# A Two-Strand and Helix Interface on a SecDF Head Domain, Position by Position

## The target and its site

The target is the SecDF P1 head subdomain domain-containing protein from Micrococcales, and the sequence below may be one domain of it. SecDF proteins help bacteria export proteins across the cell membrane.

Target sequence: MNTRFGVRSGALFAGVLLLTGCTSAAGGDTPSSVKPLEFRLVTSSVDGACDARALTSHDPGTACNMAGTITYELGESLGAVTPTSVTSPTGQGSANSVVLELSTADTSTLGTVSGGAVGKKLAILLDGRVLSAPLVAAPITAGPLTLAFASASEAEQTAAALKGTETP

The binder is a 69-residue minibinder.

Starting design: MIIEVSEKSYEILRELERDGMLNIKSVEPVGDRYRLHLVAPKKRSRAVVMPGGDEIAYQLNPDDEEEQQ

The site is largely apolar. It combines target strand residues S132 and L145 to A148 with loops around G93 to N96, A133 to A142, P144, F149 and A150. The binder meets it with three elements. Helix 1 places I12 and L16 on A148. Strand 4 pairs its backbone with the target around P144 to A148, and strand 5 does the same at L135 and A137. Between the strands, a loop carries P51 and E55.

Structures and outcomes here are all computed; the effects on binding are plausible, but nobody has measured them. Each candidate is compared with the best design so far, which at first is the starting design.

## Strand 4 and the loop that follows

The first candidate joins S45R + A47Q + G52V + E55D. S45 lightly touches A142, G143 and P144. A47 packs on L145 and shares backbone hydrogen bonds with P144 and T146. G52 has no steady contact, while E55 packs on P134 and pairs through its backbone with L135. With these replacements, the binder is expected to bind less tightly, so the starting design stays in place. The model gives no trustworthy docked arrangement, hence no new contacts to read. Longer side chains at 45 and 47 may crowd the strand, though the four replacements cannot be separated.

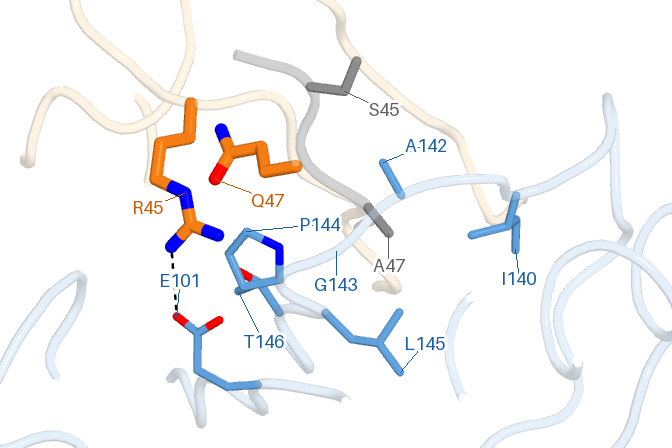
Binder replacements S45R and A47Q (old side chains gray, new ones orange) near target residues I140, P144 and L145 (blue). These views use one predicted model apiece and draw its polar contacts as dashes; only those that persist from model to model count as bonds in the text.

## Helix end and paired strands

The next candidate is D19Y + A47S + A57V. D19 packs on G93 and S94 of the target; A47 sits against L145; A57 packs on P134 and pairs with L135 and A137. With the three together, the overall complex seems just as tightly bound, by prediction, and the best design so far does not change. Y19 adds A95, S47 adds a hydrogen bond to the backbone of A142, and V57 reaches V136 and I140 but loses its backbone bond with A137. Gains and losses may roughly cancel.

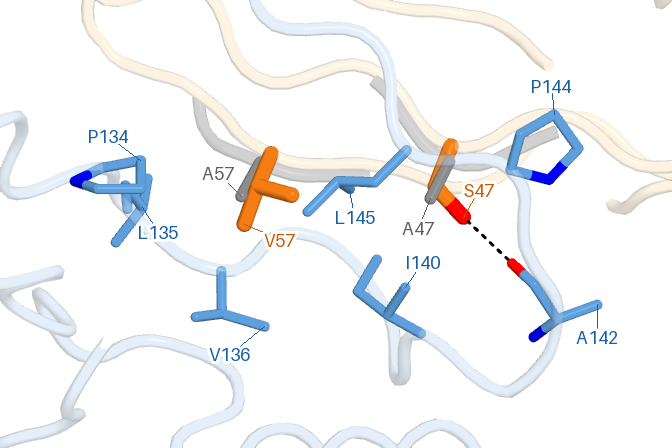
Replacements A47S and A57V on the binder, with target residues P134, V136, I140, A142 and L145.

Now I12L + V48H + V49Y. I12 packs on A148 and A150, V48 lightly touches L145 and T146, and V49 packs on P134 and L147 while its backbone pairs with T146 and A148. Re: this trio on the binder, the prediction is that it binds the target more loosely, and the best design so far stands. No reliable pose emerges. A bulky, partly polar tyrosine probably suits the apolar spot at 49 poorly, but histidine and the helix change came with it.

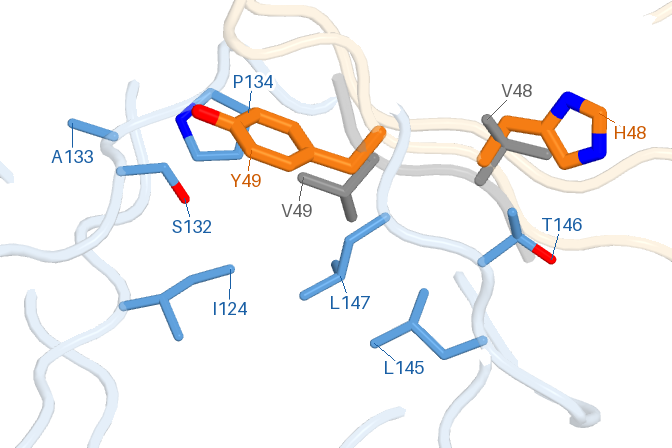
Replacements V48H and V49Y on the binder, with target residues P134, L145, T146 and L147.

## Along strand 5

One candidate makes a single replacement, Y58F. Y58 only grazes A137 and I140 of the target. Re: Y58F on this binder, it is predicted to bind the target more tightly, and it becomes the best design so far. F58 grazes A138 as well, while P51 stops packing on L147. The contacts change little; losing a hydroxyl beside alanine and isoleucine may help, since phenylalanine is the less polar ring.

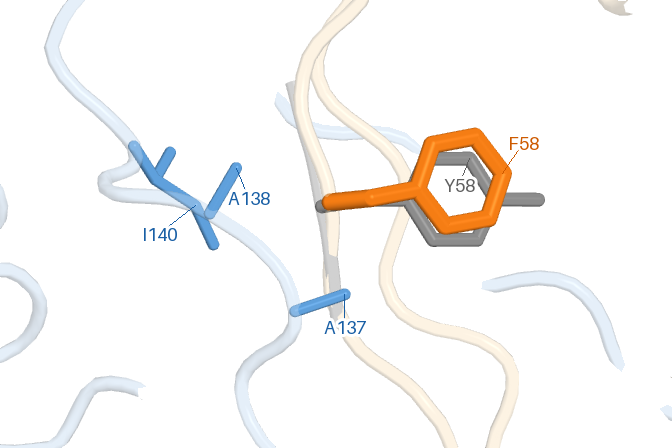
Replacement Y58F on the binder, with target residues A137, A138 and I140.

With F58 in place, the following candidate is V49F + I56L + A57V. V49 now packs on I124, P134, L145 and L147; I56 lightly touches P134 and L135; A57 packs on P134. With these replacements, the binder is expected to bind less tightly, and the Y58F design remains the reference. F49 keeps its backbone bonds but loses L145. L56 packs on L135, V57 gains V136 and I140, and Q59 loses A142. Added apolar contact evidently does not guarantee a gain; the larger ring at 49 may fit badly.

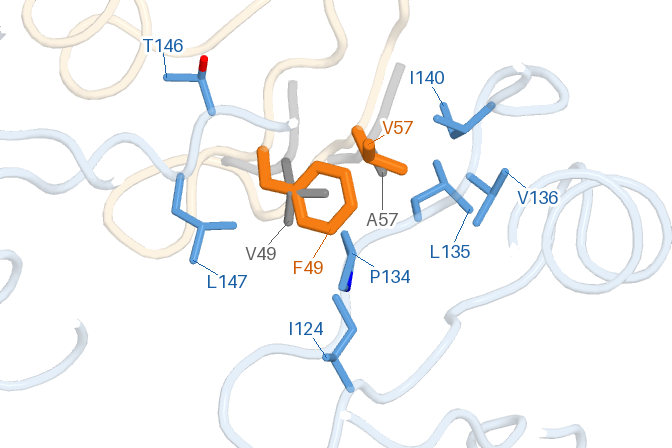
Replacements V49F and A57V on the binder, with target residues I124, P134, V136, I140 and L147.

## The loop at position 55

V49I + E55R + I56N comes next. In the best design so far, E55 hydrogen-bonds to S132 and to the backbone of A133, and its own backbone pairs with L135. V49 and I56 sit as before. With the three replacements, the overall complex seems more loosely bound in the model, and nothing is carried forward. I49 keeps every contact of V49, R55 loses all steady contact, and N56 still only grazes P134 and L135. Placing a polar asparagine beside proline and leucine is one possible cost, not an isolated one.

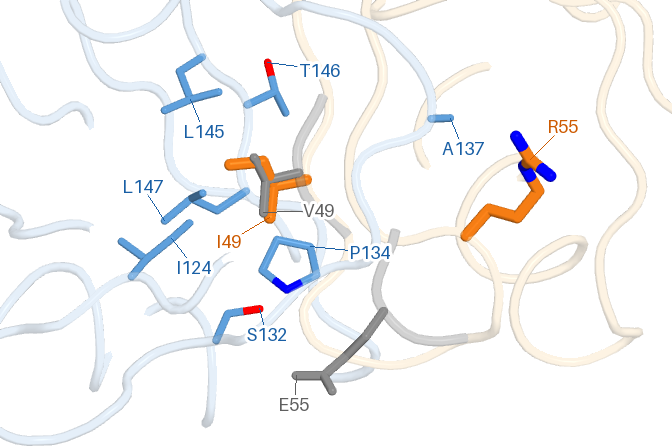
Replacements V49I and E55R on the binder, with target residues I124, S132, P134, L145 and L147.

E55R returns in K8D + R18K + D19S + E55R. K8 grazes A150, R18 touches nothing steadily, and D19 packs on S94 and hydrogen-bonds to it. Re: these four on the binder, it is predicted to bind the target just like the best design so far, which is kept. S19 still packs on S94 without the hydrogen bond, D8 loses its light touch, and R55 keeps only the backbone pairing with L135. The polar side-chain contacts of E55 and D19 may therefore add little, unless another change offsets their loss.

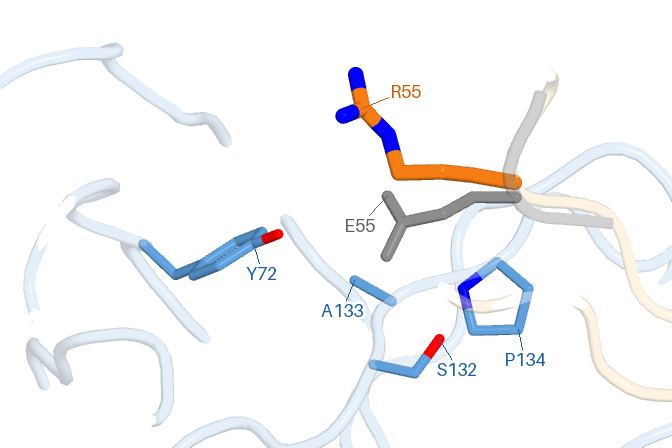
Replacement E55R on the binder, with target residues Y72, S132, A133 and P134.

The next candidate combines A47Y + E55Y + Q59A. A47 packs on L145; E55 holds S132 and A133; Q59 packs on I140, T141 and A142 and hydrogen-bonds to T141 and to the backbone of T141 and A142. With these replacements, the binder is expected to bind far less tightly, so the reference is unchanged. The docked arrangement cannot be trusted. Tyrosine is much larger than alanine at 47, and alanine cannot replace glutamine's side-chain hydrogen bonds at 59; either could contribute.

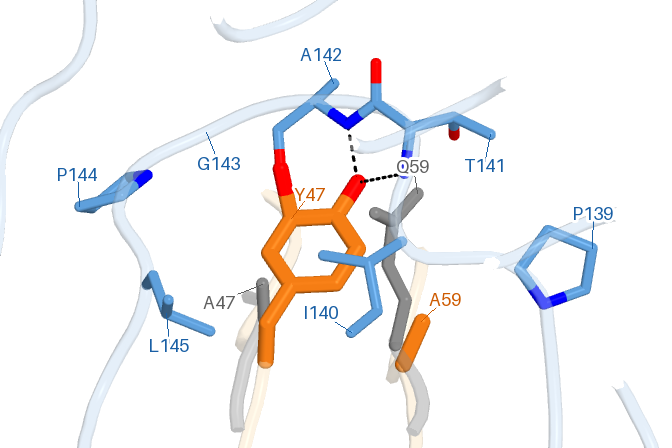
Replacements A47Y and Q59A on the binder, with target residues I140, T141, A142 and L145.

## Position 57 and its neighbors

D19H + V49M + I56M + A57W puts large side chains on both strands. The old residues are the familiar ones: D19 at S94, V49 on its apolar patch, I56 grazing P134 and L135, and A57 on P134. With all four, the overall complex seems just as tightly bound, by prediction, and the best design so far stays. W57 reaches F39, L110, L122, I124, P134, V136, I140 and L145. M49 trades L145 for S132, H19 hydrogen-bonds to the backbone of S94, M56 changes nothing, and Q59 loses A142. The contacts do not explain why so much new packing brings no predicted gain.

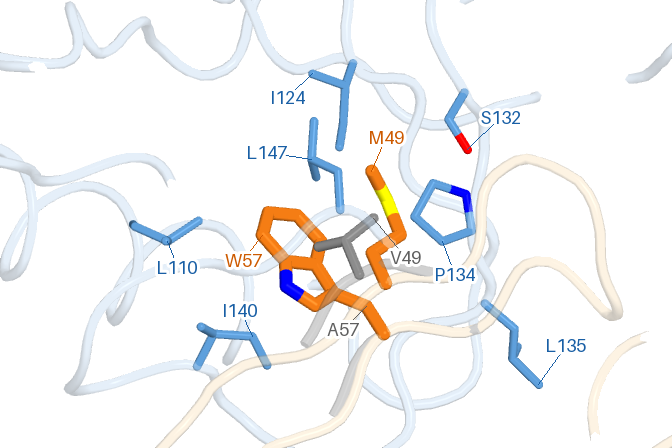
Replacements V49M and A57W on the binder, with target residues L110, I124, P134, I140 and L147.

W57 appears again in V48W + V49H + E55I + A57W. V48 lightly touches L145, T146 and A148; V49, E55 and A57 have the contacts already described. Re: this set on the binder, it is predicted to bind the target much more loosely, and it is set aside. There is no dependable pose. Since W57 was tolerated in other company, the polar histidine at 49 is a more likely source of trouble, though W48 and I55 are also possible.

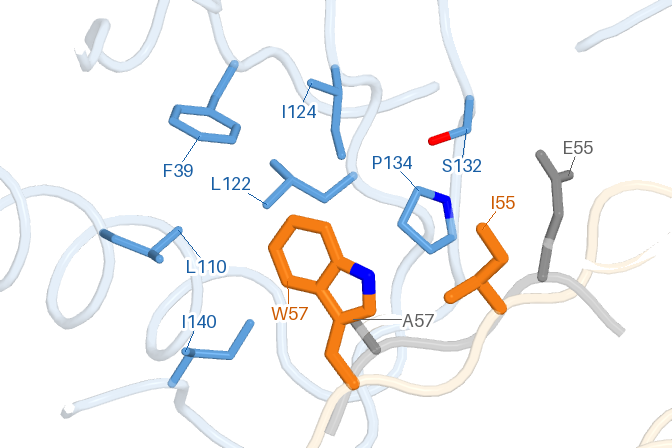
Replacements E55I and A57W on the binder, with target residues F39, L110, I124, S132, P134 and I140.

Then I12G + E55R + A57P. I12 packs on A148, F149 and A150; E55 bonds to S132 and A133; A57 pairs with L135 and A137 through its backbone. With these replacements, the binder is expected to bind far less tightly, and the Y58F design holds its place. Again no pose is reliable. Glycine has no side chain to fill the space of I12, and proline is a poor choice in a paired strand, so either is a plausible cause.

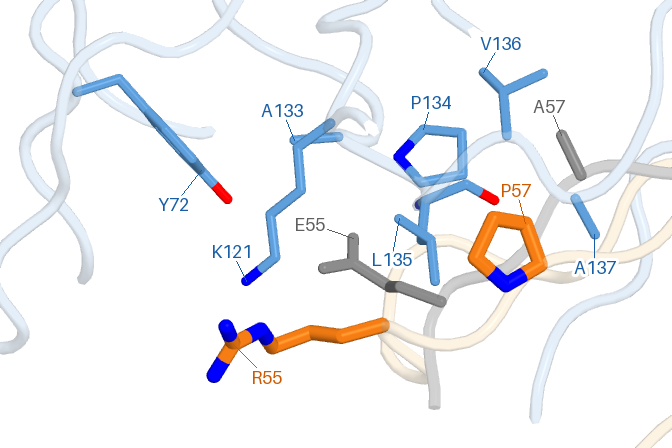
Replacements E55R and A57P on the binder, laid onto the earlier design's pose, with target residues Y72, A133, P134, L135 and A137.

## Strands 4 and 5 against the target's edge

A47T + V49I + Q59Y touches both strands. A47 packs on L145, V49 covers I124, P134, L145 and L147, and Q59 makes its hydrogen bonds around T141 and A142. With the three, the overall complex seems more loosely bound in the prediction, and the reference stays. T47 gains I140 and a hydrogen bond to the backbone of A142. I49 loses L145. Y59 keeps only packing on A142, and losing the hydrogen bonds of Q59 is a reasonable suspect.

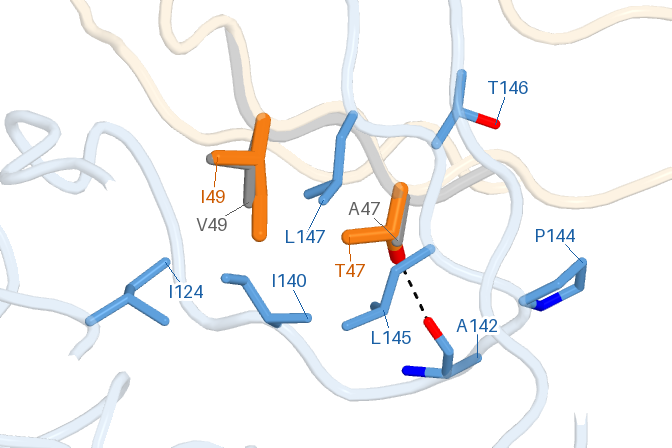
Replacements A47T and V49I on the binder, with target residues I124, I140, A142, L145 and L147.

The next candidate, L16Q + V49L + E55A, spans helix, strand and loop. L16 packs on A148, V49 on its apolar patch, and E55 reaches S132 and A133. Re: these replacements on the binder, it is predicted to bind the target just like the best design so far, which is retained. Q16 still packs on A148 and hydrogen-bonds to S97; L49 keeps all contacts of V49. A55 keeps the backbone bond with L135, while P51 loses S132 and Q59 loses A142. Leucine is apolar like valine, which may be why 49 accepts it here.

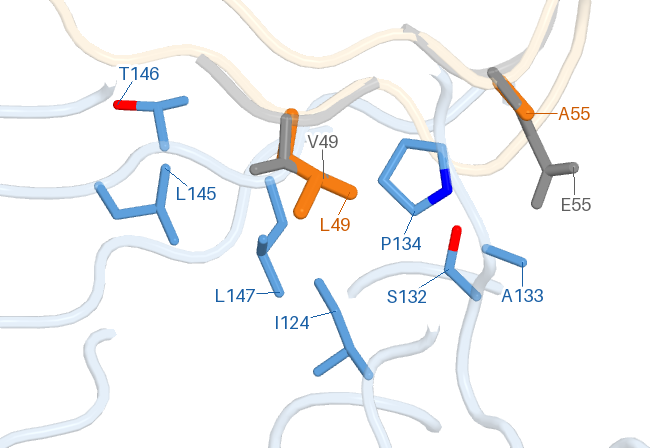
Replacements V49L and E55A on the binder, with target residues I124, S132, A133, P134 and L145.

## The helix surface

K8A + Y10A + E15Q + M50L works mostly on helix 1. K8 grazes A150, Y10 has no steady contact, E15 grazes N96, and M50, on strand 4, grazes A148. With these replacements, the binder is expected to bind more tightly, and all four join Y58F in the best design so far. Q15 now grazes A95 and N96, L50 grazes S132 and A148, and D19 gains a hydrogen bond to the backbone of A95, while P51 loses S132. These small shifts do not explain the gain, and no single replacement can claim it.

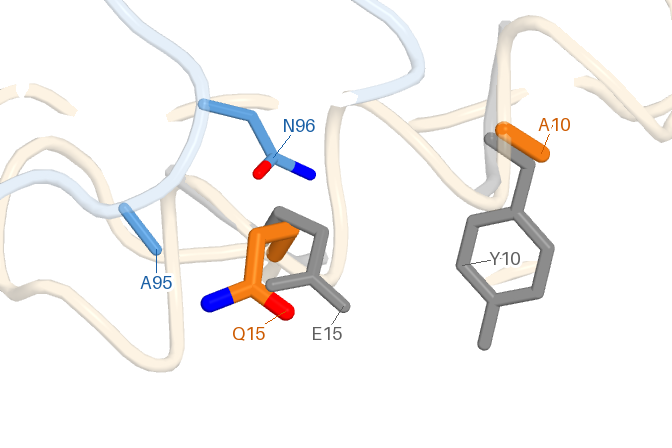
Replacements Y10A and E15Q on the binder, with target residues A95 and N96.

## Position 55 once more

On that design comes V48I + E55P + D63N. V48 grazes L145, T146 and A148. E55 now packs on A133 and P134 besides its hydrogen bonds, and D63 touches nothing steadily. With the three, the overall complex seems more tightly bound, by prediction, and they become part of the best design so far. P55 gives up the side-chain hydrogen bonds but keeps its packing and the backbone bond with L135. I48 no longer grazes A148, A47 loses I140, and P51 loses A148. An apolar proline may suit A133 and P134, though the credit is shared.

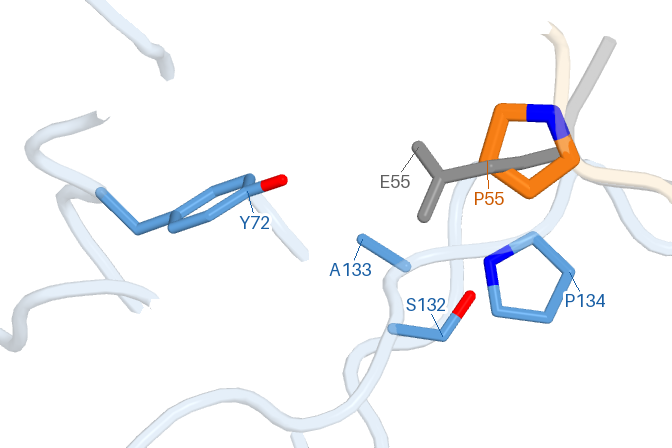
Replacement E55P on the binder, with target residues Y72, S132, A133 and P134.

## Helix core, chain start and loop

L16M + P41A + K42D follows. L16 packs on A148; P41 and K42 lie in a loop away from the target. Re: this trio on the binder, it is predicted to bind the target more loosely, and the previous design stays. M16 still packs on A148, and the loop residues still touch nothing, so the contacts offer no explanation.

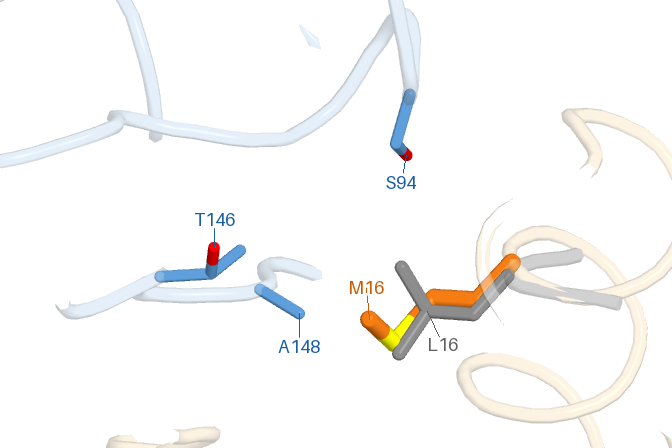
Replacement L16M on the binder, with target residues S94, T146 and A148.

The last candidate is M1G + I12T + P51K + P55V. M1 packs on A137, I12 on A148, F149 and A150, P51 on F149 with a backbone hydrogen bond to S132, and P55 on A133 and P134. With these replacements, the binder is expected to bind far less tightly, and the best design so far is final. K51 forms a salt bridge with E154 and backbone bonds with A148 and A150, and A47 regains I140 and P144. But G1 touches nothing steadily, T12 only grazes its old partners, V55 loses A133, and Q59 loses I140 and its bond to the T141 side chain. Lost apolar packing probably outweighs the new salt bridge.

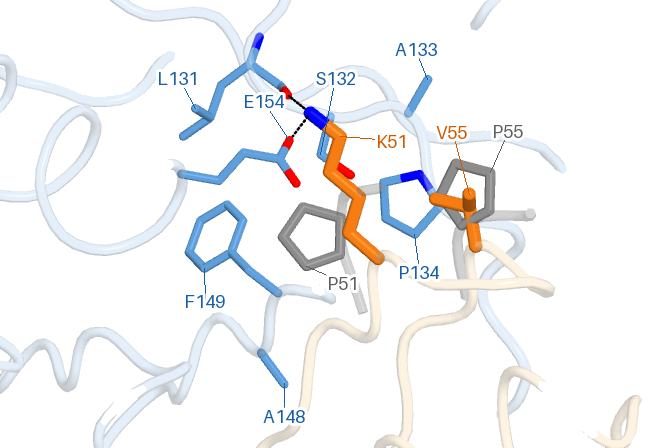
Replacements P51K and P55V on the binder, with target residues S132, A133, P134, F149 and E154.

## The whole complex

The overall best carries K8A + Y10A + E15Q + V48I + M50L + E55P + Y58F + D63N, and is predicted to bind far more tightly than the starting design.

Final design: MIIEVSEASAEILRQLERDGMLNIKSVEPVGDRYRLHLVAPKKRSRAIVLPGGDPIAFQLNPNDEEEQQ

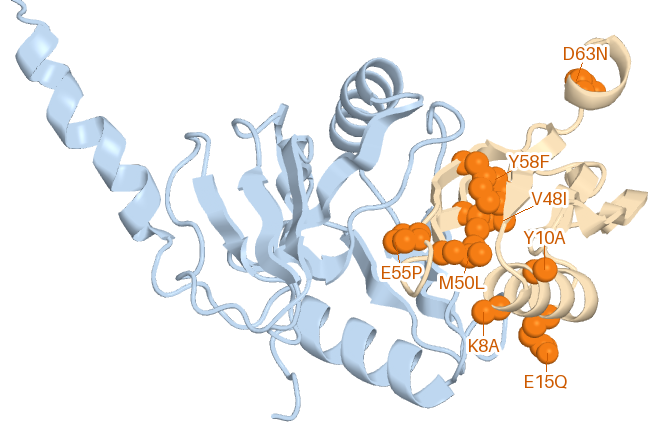
The whole final complex, with the target in pale blue, the binder in pale orange, and side chains that differ from the start as orange spheres.

## What this target wants from a binder

The predictions favor an apolar binder face joined to the target by strand pairing. On the helix, I12 is best left as a full-sized apolar residue: leucine, glycine and threonine all appear in weaker candidates, always in company. Position 16 is less clear, as glutamine was tolerated in one group and methionine was not in another.

On strand 4, position 47 favors a small residue. Serine held level, while threonine, glutamine and tyrosine came with losses. Position 49 favors a modest apolar side chain; leucine and methionine held level, isoleucine did not in two mixed candidates, and phenylalanine, tyrosine and histidine are best avoided.

At 55, the side-chain hydrogen bonds of glutamate look dispensable, and proline sits in the best design, but most other choices appear in losing groups. At 57, alanine is the safe choice: valine and tryptophan gave mixed results, and proline is a poor bet. At 59, glutamine is worth keeping for its hydrogen bonds to T141 and A142. D19 tolerated several replacements.

Only Y58F was tried alone, so it is the one replacement whose predicted benefit is its own. Every other lesson is a lean, not a rule. More contacts, even a salt bridge, did not reliably mean tighter predicted binding.